Q: Which surface does the binder cover? The target is a Chloroflexota protein containing a signal transduction histidine kinase dimerisation/phosphoacceptor domain, and the binder is a nanobody, numbered sequentially along its chain.

Target: MTDKLMRCATHILDSASNLLHNADDAILTPPQLKSICALHDVAERLMQECEQLQADPLPDAILRVEHRLRNTLTSLRGYSKFLASERMGPLSREQHLDLLRIEDGITDFIIALDKEMVKAAPGATAVA

Starting binder: EVQLLESGGGLVQPGGSLRLSCAASGRTSGIAVMAWFRQAPGKERELVSEIFSDGNIKYADSVKGRFTISRDNSKNTLYLQMNSLKPEDTAVYYCNARRIGLSGDADYWGQGTLVTVSS

Modelled complex:
Amino acid sequence: MTDKLMRCATHILDSASNLLHNADDAILTPPQLKSICALHDVAERLMQECEQLQADPLPDAILRVEHRLRNTLTSLRGYSKFLASERMGPLSREQHLDLLRIEDGITDFIIALDKEMVKAAPGATAVA
Amino acid sequence: EVQLLESGGGLVQPGGSLRLSCAASGRTSGIAVMAWFRQAPGKERELVSEIFSDGNIKYADSVKGRFTISRDNSKNTLYLQMNSLKPEDTAVYYCNARRIGLSGDADYWGQGTLVTVSS
């Protein structure tokens, strides 16, 4: 059920960690570094939310946390797109790729979340 | 797997123009960046231009204002319009694509197309 969500969250966090610790860093501006740190913090929060969901024994757990997950994803996308714009300074090729990995991971997470919400919806038919 | 097929190289006089094409086929989902590299005799391969899946474009300083990278998403084809060519642009030009994904990255390369700029 949540295994795909966990894999996407792991991929996002790994990519955010690489972005923060990339050995090929250009000299980062203070606003860039602050935004990268914030992005990484939000990726950790997504992972924590997924771990809490995975540990929840109740069958409707996803319904209770959906809004929080979507808010976390919105924050991730906001930081990722802002950094990718390079308005705060240039990024290396590898840093830009890490942001694209995060964007792809967010998209895949949303697709997986939407599927889980359909399965968990009240009145989901047993006919299917 | 991704296969890259390049075309458009040739011999041209200084000040001339050429247009390179790179057709991508196979499993093209997850391609995060497509790029042109070049390698002149006795020199290391260098990045010429790249276009990221989000539309961000970068050029090497030596080609800015003369070269234009573009992509036709409907044909999965990458182009490099090369204007105001100089003898120092002589090189084998390679198409490159980098896939990113949960299983890690993969790079794909074309065989290269020779561009010769000579009087």

A: It covers a mostly helical patch, where the target's Leu97 and Leu100 lie among Arg93, His96 and Arg101. All structures and outcomes here are computed predictions, untested by experiment.

Q: In the binder's CDR2, Asn56 rests against the target's His96. Would aspartate in its place give a firmer hold?

A: No, the predicted hold is far weaker. Aspartate hydrogen-bonds to His96 but sits near the target's Glu86, which probably repels it. The binder's Lys58 also loses its bond to the target's Leu91 backbone.

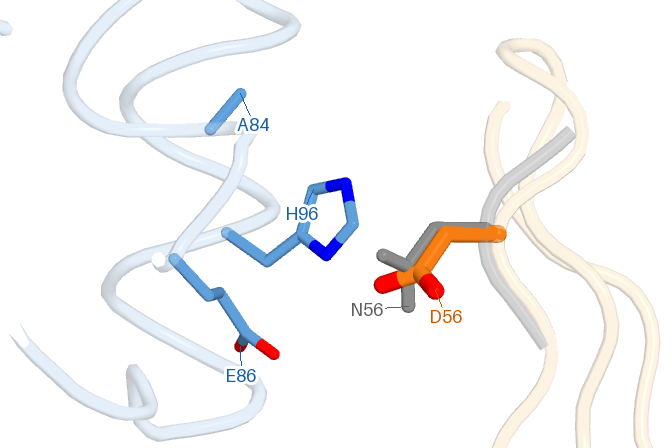
Aspartate (orange) in place of Asn56 (gray), with the target's Glu86 and His96 (blue). In every panel, a dashed line is a polar contact in that particular model; the text goes by what most predictions agree on, which may be fewer bonds.

Q: Gly30 in CDR1 has no steady contact. Does binding rise with arginine in its place?

A: Yes, predicted binding rises, and this mutant becomes the parent for further substitutions. Arg30 forms salt bridges with the target's Asp104 and Asp108, likely supplying the reach and charge that glycine lacks.

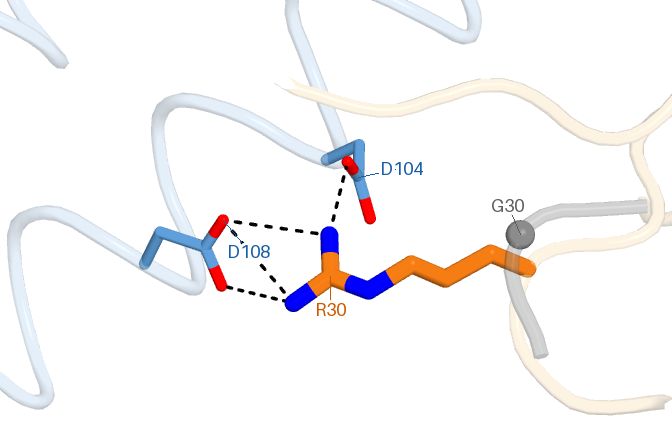
Arginine in place of Gly30, with the target's Asp104 and Asp108.

Q: What is the effect of asparagine in place of Arg30, leucine of Ser53, tyrosine of Asn56 and valine of Leu102? On the target, the old residues respectively bridge the aspartates, graze Leu100, touch His96, and contact Cys8 and His11.

A: Modelled binding suffers greatly. Tyr56 bonds to the target's Glu86 and Leu53 still only grazes, while Val102 keeps just His11 and Asn30 loses both bridges. The lost bridges plausibly matter, though no substitution is isolated.

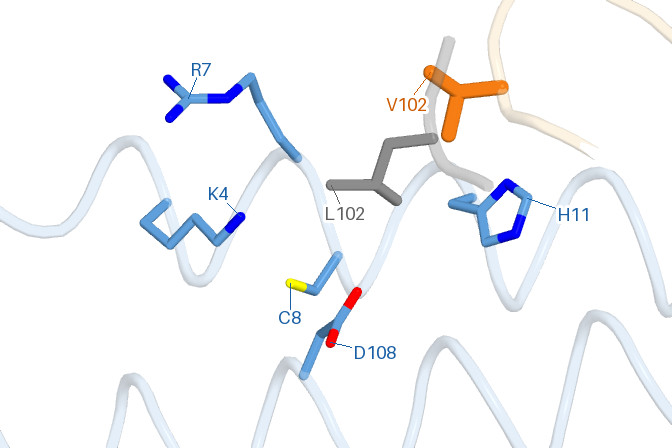
Valine in place of Leu102, with the target's Cys8 and His11.

Q: Would the grip tighten with proline in place of Ala32, tyrosine of Asp54, glutamate of Ile100 and asparagine of Asp105? Ala32 skims the target's leucines, Asp54 bonds to its His96, Ile100 touches its Leu100, Arg101 and Asp104, and Asp105 pairs with its Arg101.

A: No, the expected grip is far looser. The mutant cannot be placed reliably, so contacts cannot assign blame.

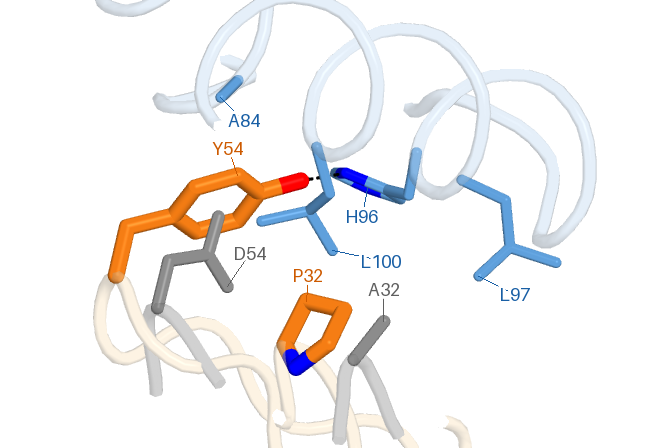
Tyrosine in place of Asp54 and proline of Ala32, with the target's His96, Leu97 and Leu100.

Q: Arg98 in CDR3 pairs with the target's Glu94, close to its Arg93 and Arg101. Does histidine in its place raise binding?

A: No, predicted binding stays flat, and the parent stands. His98 meets the target's Leu97, which the binder's Val33 and Phe52 stop touching. Reduced repulsion may offset the lost salt bridge.

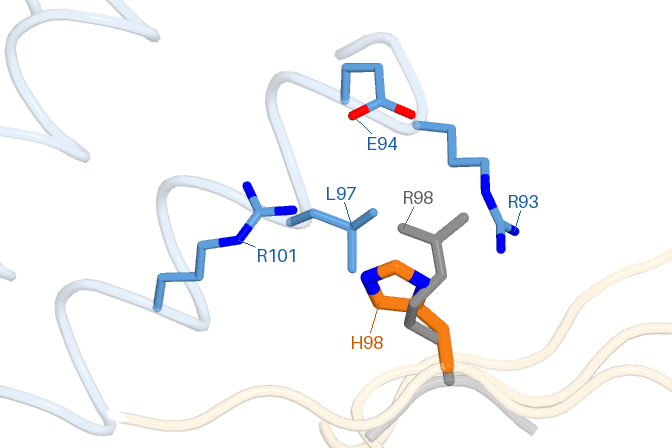
Histidine in place of Arg98, with the target's Arg93, Glu94, Leu97 and Arg101.

Q: How does glutamate in place of Asp105, the CDR3 partner of the target's Arg101, affect binding?

A: Favourably: computed binding improves, making this the parent. Glu105 keeps the salt bridge and also lies against Arg101, probably helped by its extra methylene, although the binder's Ile100 leaves the target's Asp104.

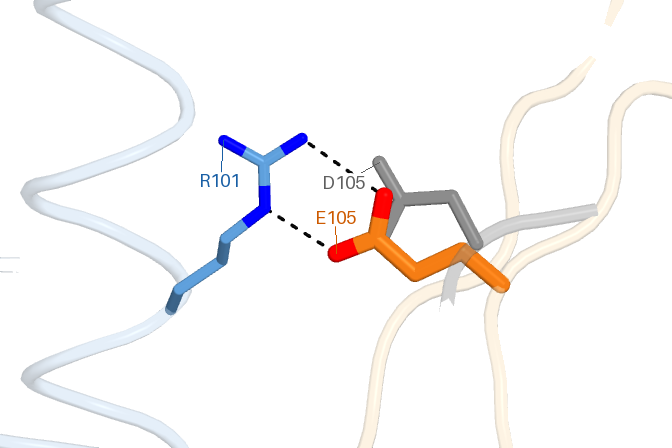
Glutamate in place of Asp105, with the target's Arg101.

Q: Would it hold more firmly with asparagine in place of Arg30, phenylalanine of Asn56, arginine of Lys58 and lysine of Arg98? Their target partners are, respectively, the two aspartates, His96, Glu86 with Leu91, and Glu94.

A: No, less firmly, by prediction. Arg58 keeps its partners, Phe56 adds the target's Glu86, and Lys98 trades Glu94 for Leu97. Asn30 again loses both bridges, a likely but unproven cause.

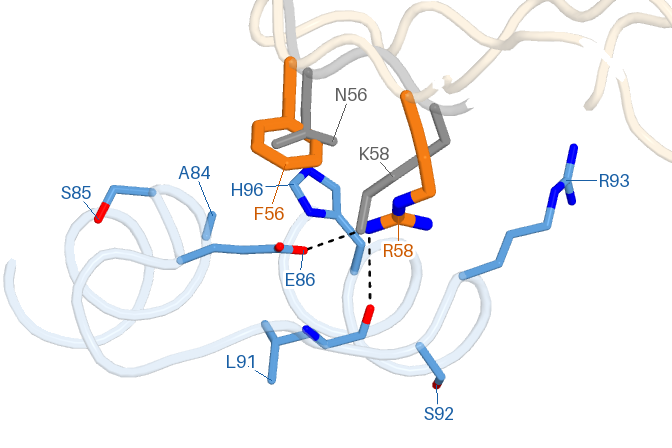
Arginine in place of Lys58 and phenylalanine of Asn56, with the target's Glu86, Leu91 and His96.

Q: Does binding rise with aspartate in place of Glu50, arginine of Phe52, serine of Asn56 and aspartate of Asn96? Glu50 pairs with the target's Arg93, which Asn96 grazes. Phe52 contacts the target's Arg93, His96 and both leucines, and Asn56 its His96.

A: No, predicted binding falls steeply, with no dependable bound arrangement. Arginine beside those leucines and Arg93 looks unsuitable, but the other substitutions may contribute.

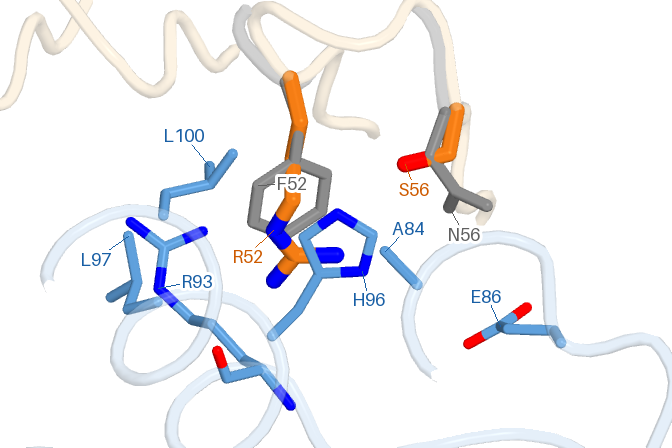
Arginine in place of Phe52 and serine of Asn56, overlaid on the parent's pose, with the target's Arg93 and His96.

Q: Ile100 in CDR3 leans on the target's Leu100 and Arg101. What does arginine in its place do?

A: Modelled binding suffers badly, and the binder's position becomes uncertain. A long, positive side chain presumably fits poorly beside Leu100 and repels Arg101.

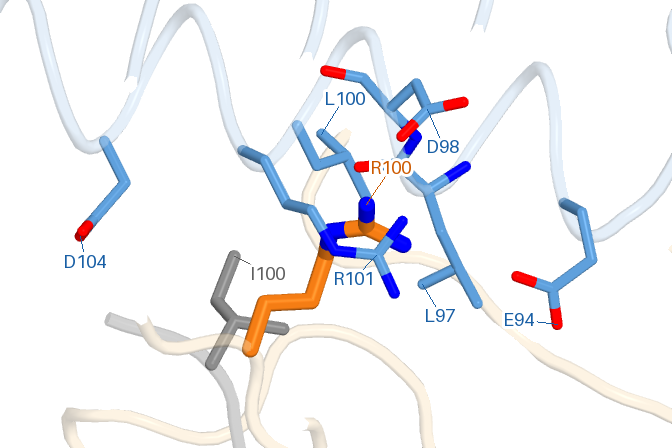
Arginine in place of Ile100, overlaid on the parent's pose, with the target's Leu100 and Arg101.

Q: With Glu105 now in the binder, would histidine in place of Arg98, still paired with the target's Glu94, strengthen the hold?

A: No, the predicted hold is about as firm, so arginine stays. His98 again touches the target's Leu97, apparently an even exchange for arginine's mix of attraction and repulsion.

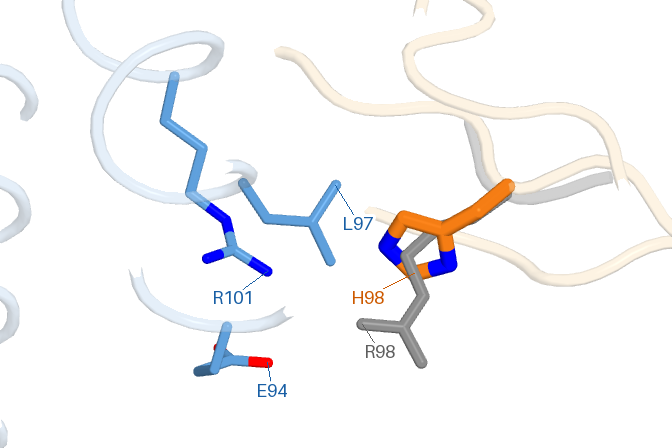
Histidine in place of Arg98, with the target's Glu94, Leu97 and Arg101.

Q: Phe52 in CDR2 spans the target's Arg93, His96, Leu97 and Leu100. Does binding increase with asparagine in its place?

A: No, computed binding drops sharply, and no trustworthy pose emerges. A small polar amide probably cannot cover this hydrophobic patch as the ring does.

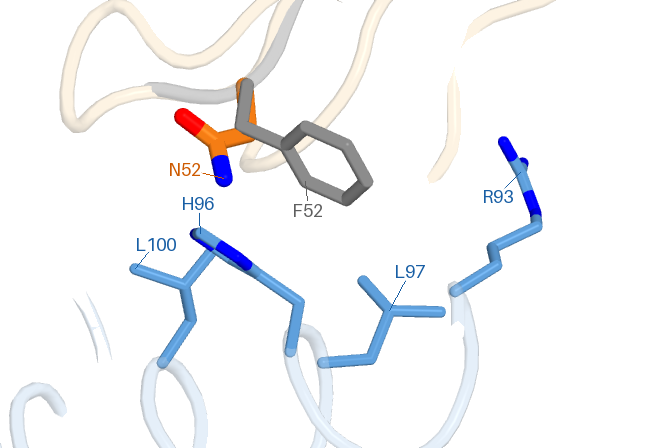
Asparagine in place of Phe52, overlaid on the parent's pose, with the target's Arg93, His96, Leu97 and Leu100.

Q: What comes of alanine in place of Val33, serine of Phe52, asparagine of Ser53 and tyrosine of Leu102? Val33 touches the target's Arg93, Phe52 covers that same patch, Ser53 skims its Leu100, and Leu102 meets its Arg7 and His11.

A: The prediction is strongly unfavourable, with no reliable placement. Losing Phe52 may suffice, judging by the preceding mutant.

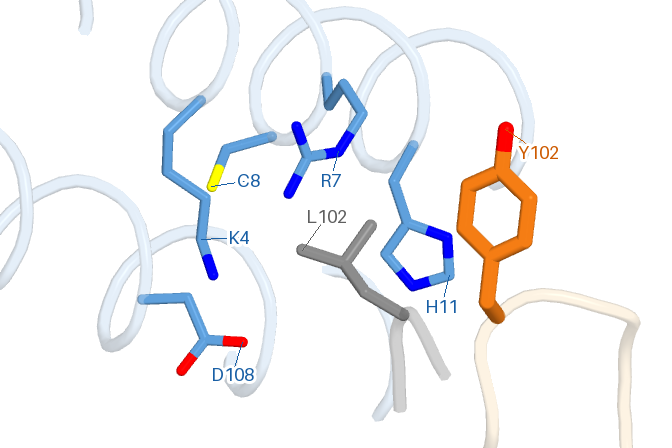
Tyrosine in place of Leu102, overlaid on the parent's pose, with the target's Arg7 and His11.

Q: Does isoleucine in place of Leu102, the CDR3 contact for the target's Arg7 and His11, raise binding?

A: No, expected binding stays level, and leucine remains. Ile102 touches the target's Cys8, His11 and Asp108, suggesting that a similarly sized hydrophobic group serves equally well.

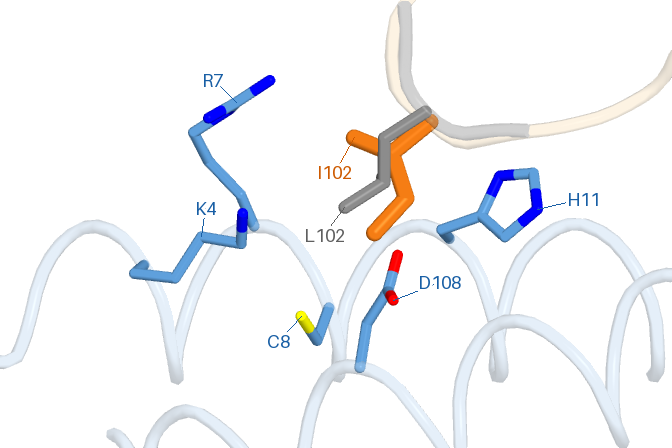
Isoleucine in place of Leu102, with the target's Cys8, His11 and Asp108.

Q: And the effect of serine in place of Ile100, which lies against the target's Leu100 and Arg101?

A: Predicted binding suffers heavily. Serine merely brushes the target's Arg101 and Asp104. Together with the arginine result, this suggests a need for hydrophobic bulk.

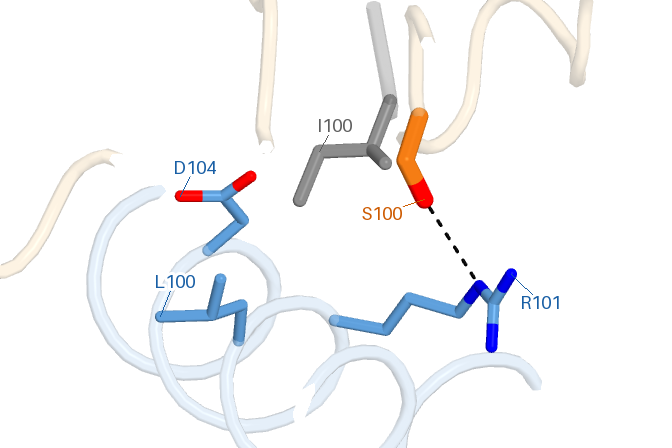
Serine in place of Ile100, with the target's Leu100, Arg101 and Asp104.

Q: Ser53 in CDR2 scarcely reaches the target's Leu100. Would phenylalanine in its place hold more firmly?

A: No, far less firmly, as modelled. The ring also only grazes Leu100, so the contacts leave the loss unexplained.

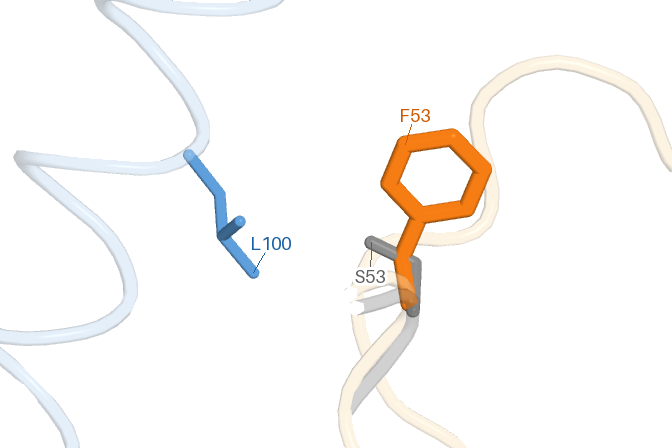
Phenylalanine in place of Ser53, with the target's Leu100.

Q: Glu50 in CDR2 makes a salt bridge with the target's Arg93. Does binding rise with phenylalanine in its place?

A: No, predicted binding falls a long way. The ring still touches Arg93 but cannot pair with its charge, which is probably what matters.

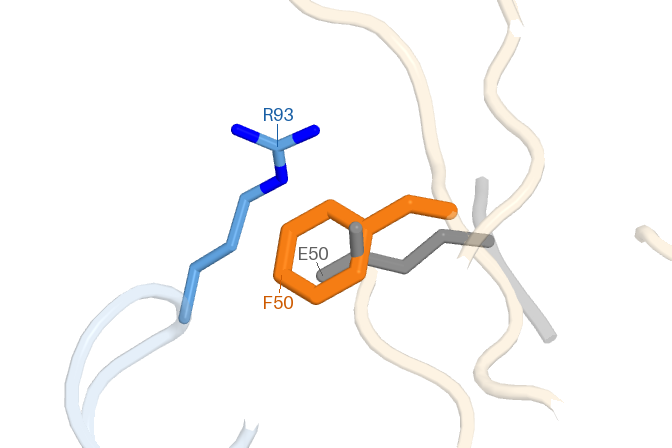
Phenylalanine in place of Glu50, with the target's Arg93.

Q: How does binding respond to valine in place of Asn56, histidine of Lys58, histidine of Arg98 and glycine of Ser103? Asn56 touches the target's His96, Lys58 its Glu86 and Leu91, and Arg98 its Glu94, while Ser103 has no steady partner.

A: Computed binding improves, and this becomes the parent. Val56 rests on the target's Glu86 and His96, His58 hydrogen-bonds to Glu86, His98 meets its Leu97, and Gly103 stays free. The binder's Asn96 gains a bond to the target's Arg93, and Arg30 and Ile100 settle against its Asp104. Closer packing may explain the gain, but no single substitution earns the credit, and His98 alone is neutral.

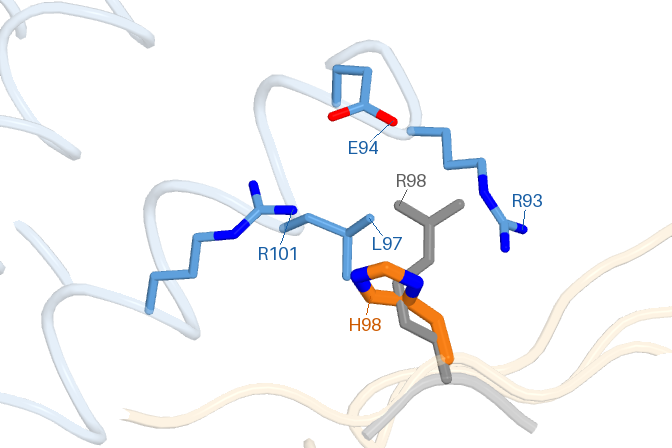
Histidine in place of Arg98, with the target's Arg93, Glu94, Leu97 and Arg101.

Q: Leu102 now contacts the target's Cys8 and His11. Would aspartate in its place tighten the grip?

A: No, the predicted grip is much weaker. Asp102 pairs with the target's Lys4 but approaches its Asp108, and packing on its His96 and Leu97 thins. Repulsion and lost hydrophobic contact probably outweigh the new bridge.

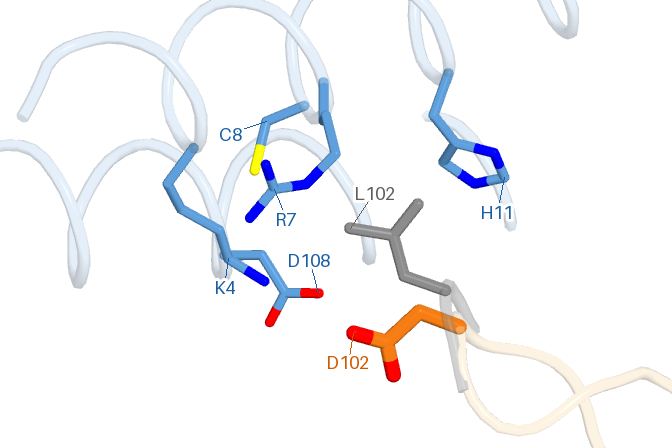
Aspartate in place of Leu102, with the target's Lys4, Cys8, His11 and Asp108.

Q: Which design is best overall?

A: The one carrying Arg30, Val56, His58, His98, Gly103 and Glu105. Its interface is confidently modelled, and its predicted binding is far better than the starting binder's.

Final binder: EVQLLESGGGLVQPGGSLRLSCAASGRTSRIAVMAWFRQAPGKERELVSEIFSDGVIHYADSVKGRFTISRDNSKNTLYLQMNSLKPEDTAVYYCNAHRIGLGGEADYWGQGTLVTVSS

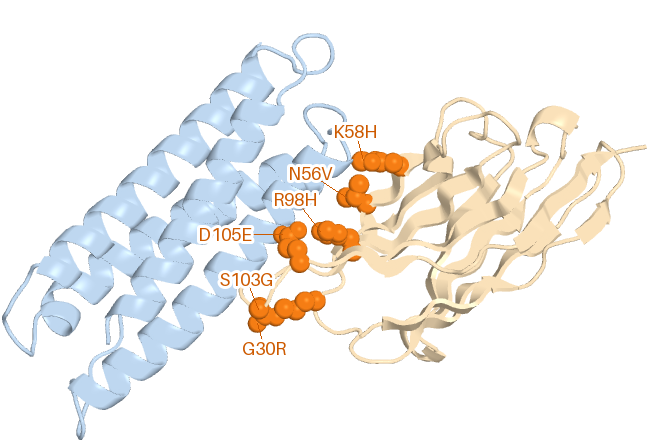
The final complex, with the target pale blue, the binder pale orange and side chains that differ from the start as orange spheres.

Q: What does this target want from a binder?

A: The predictions favour a hydrophobic centre: an aromatic ring at binder position 52 over the target's leucines, isoleucine at 100, and leucine or isoleucine at 102 against its His11. Around that they favour complementary charges, with the binder's Arg30 facing the target's Asp104 and Asp108, Glu50 facing its Arg93, and Glu105 its Arg101. Val56 and His58 suit the edge by the target's Glu86, at least as part of a combined change.

They disfavour aspartate at binder positions 56 and 102, near the target's acidic residues, and polar or charged replacements at 52 and 100. They also disfavour phenylalanine at 50, where it removes a salt bridge, and at 53, even though that position hardly meets the target.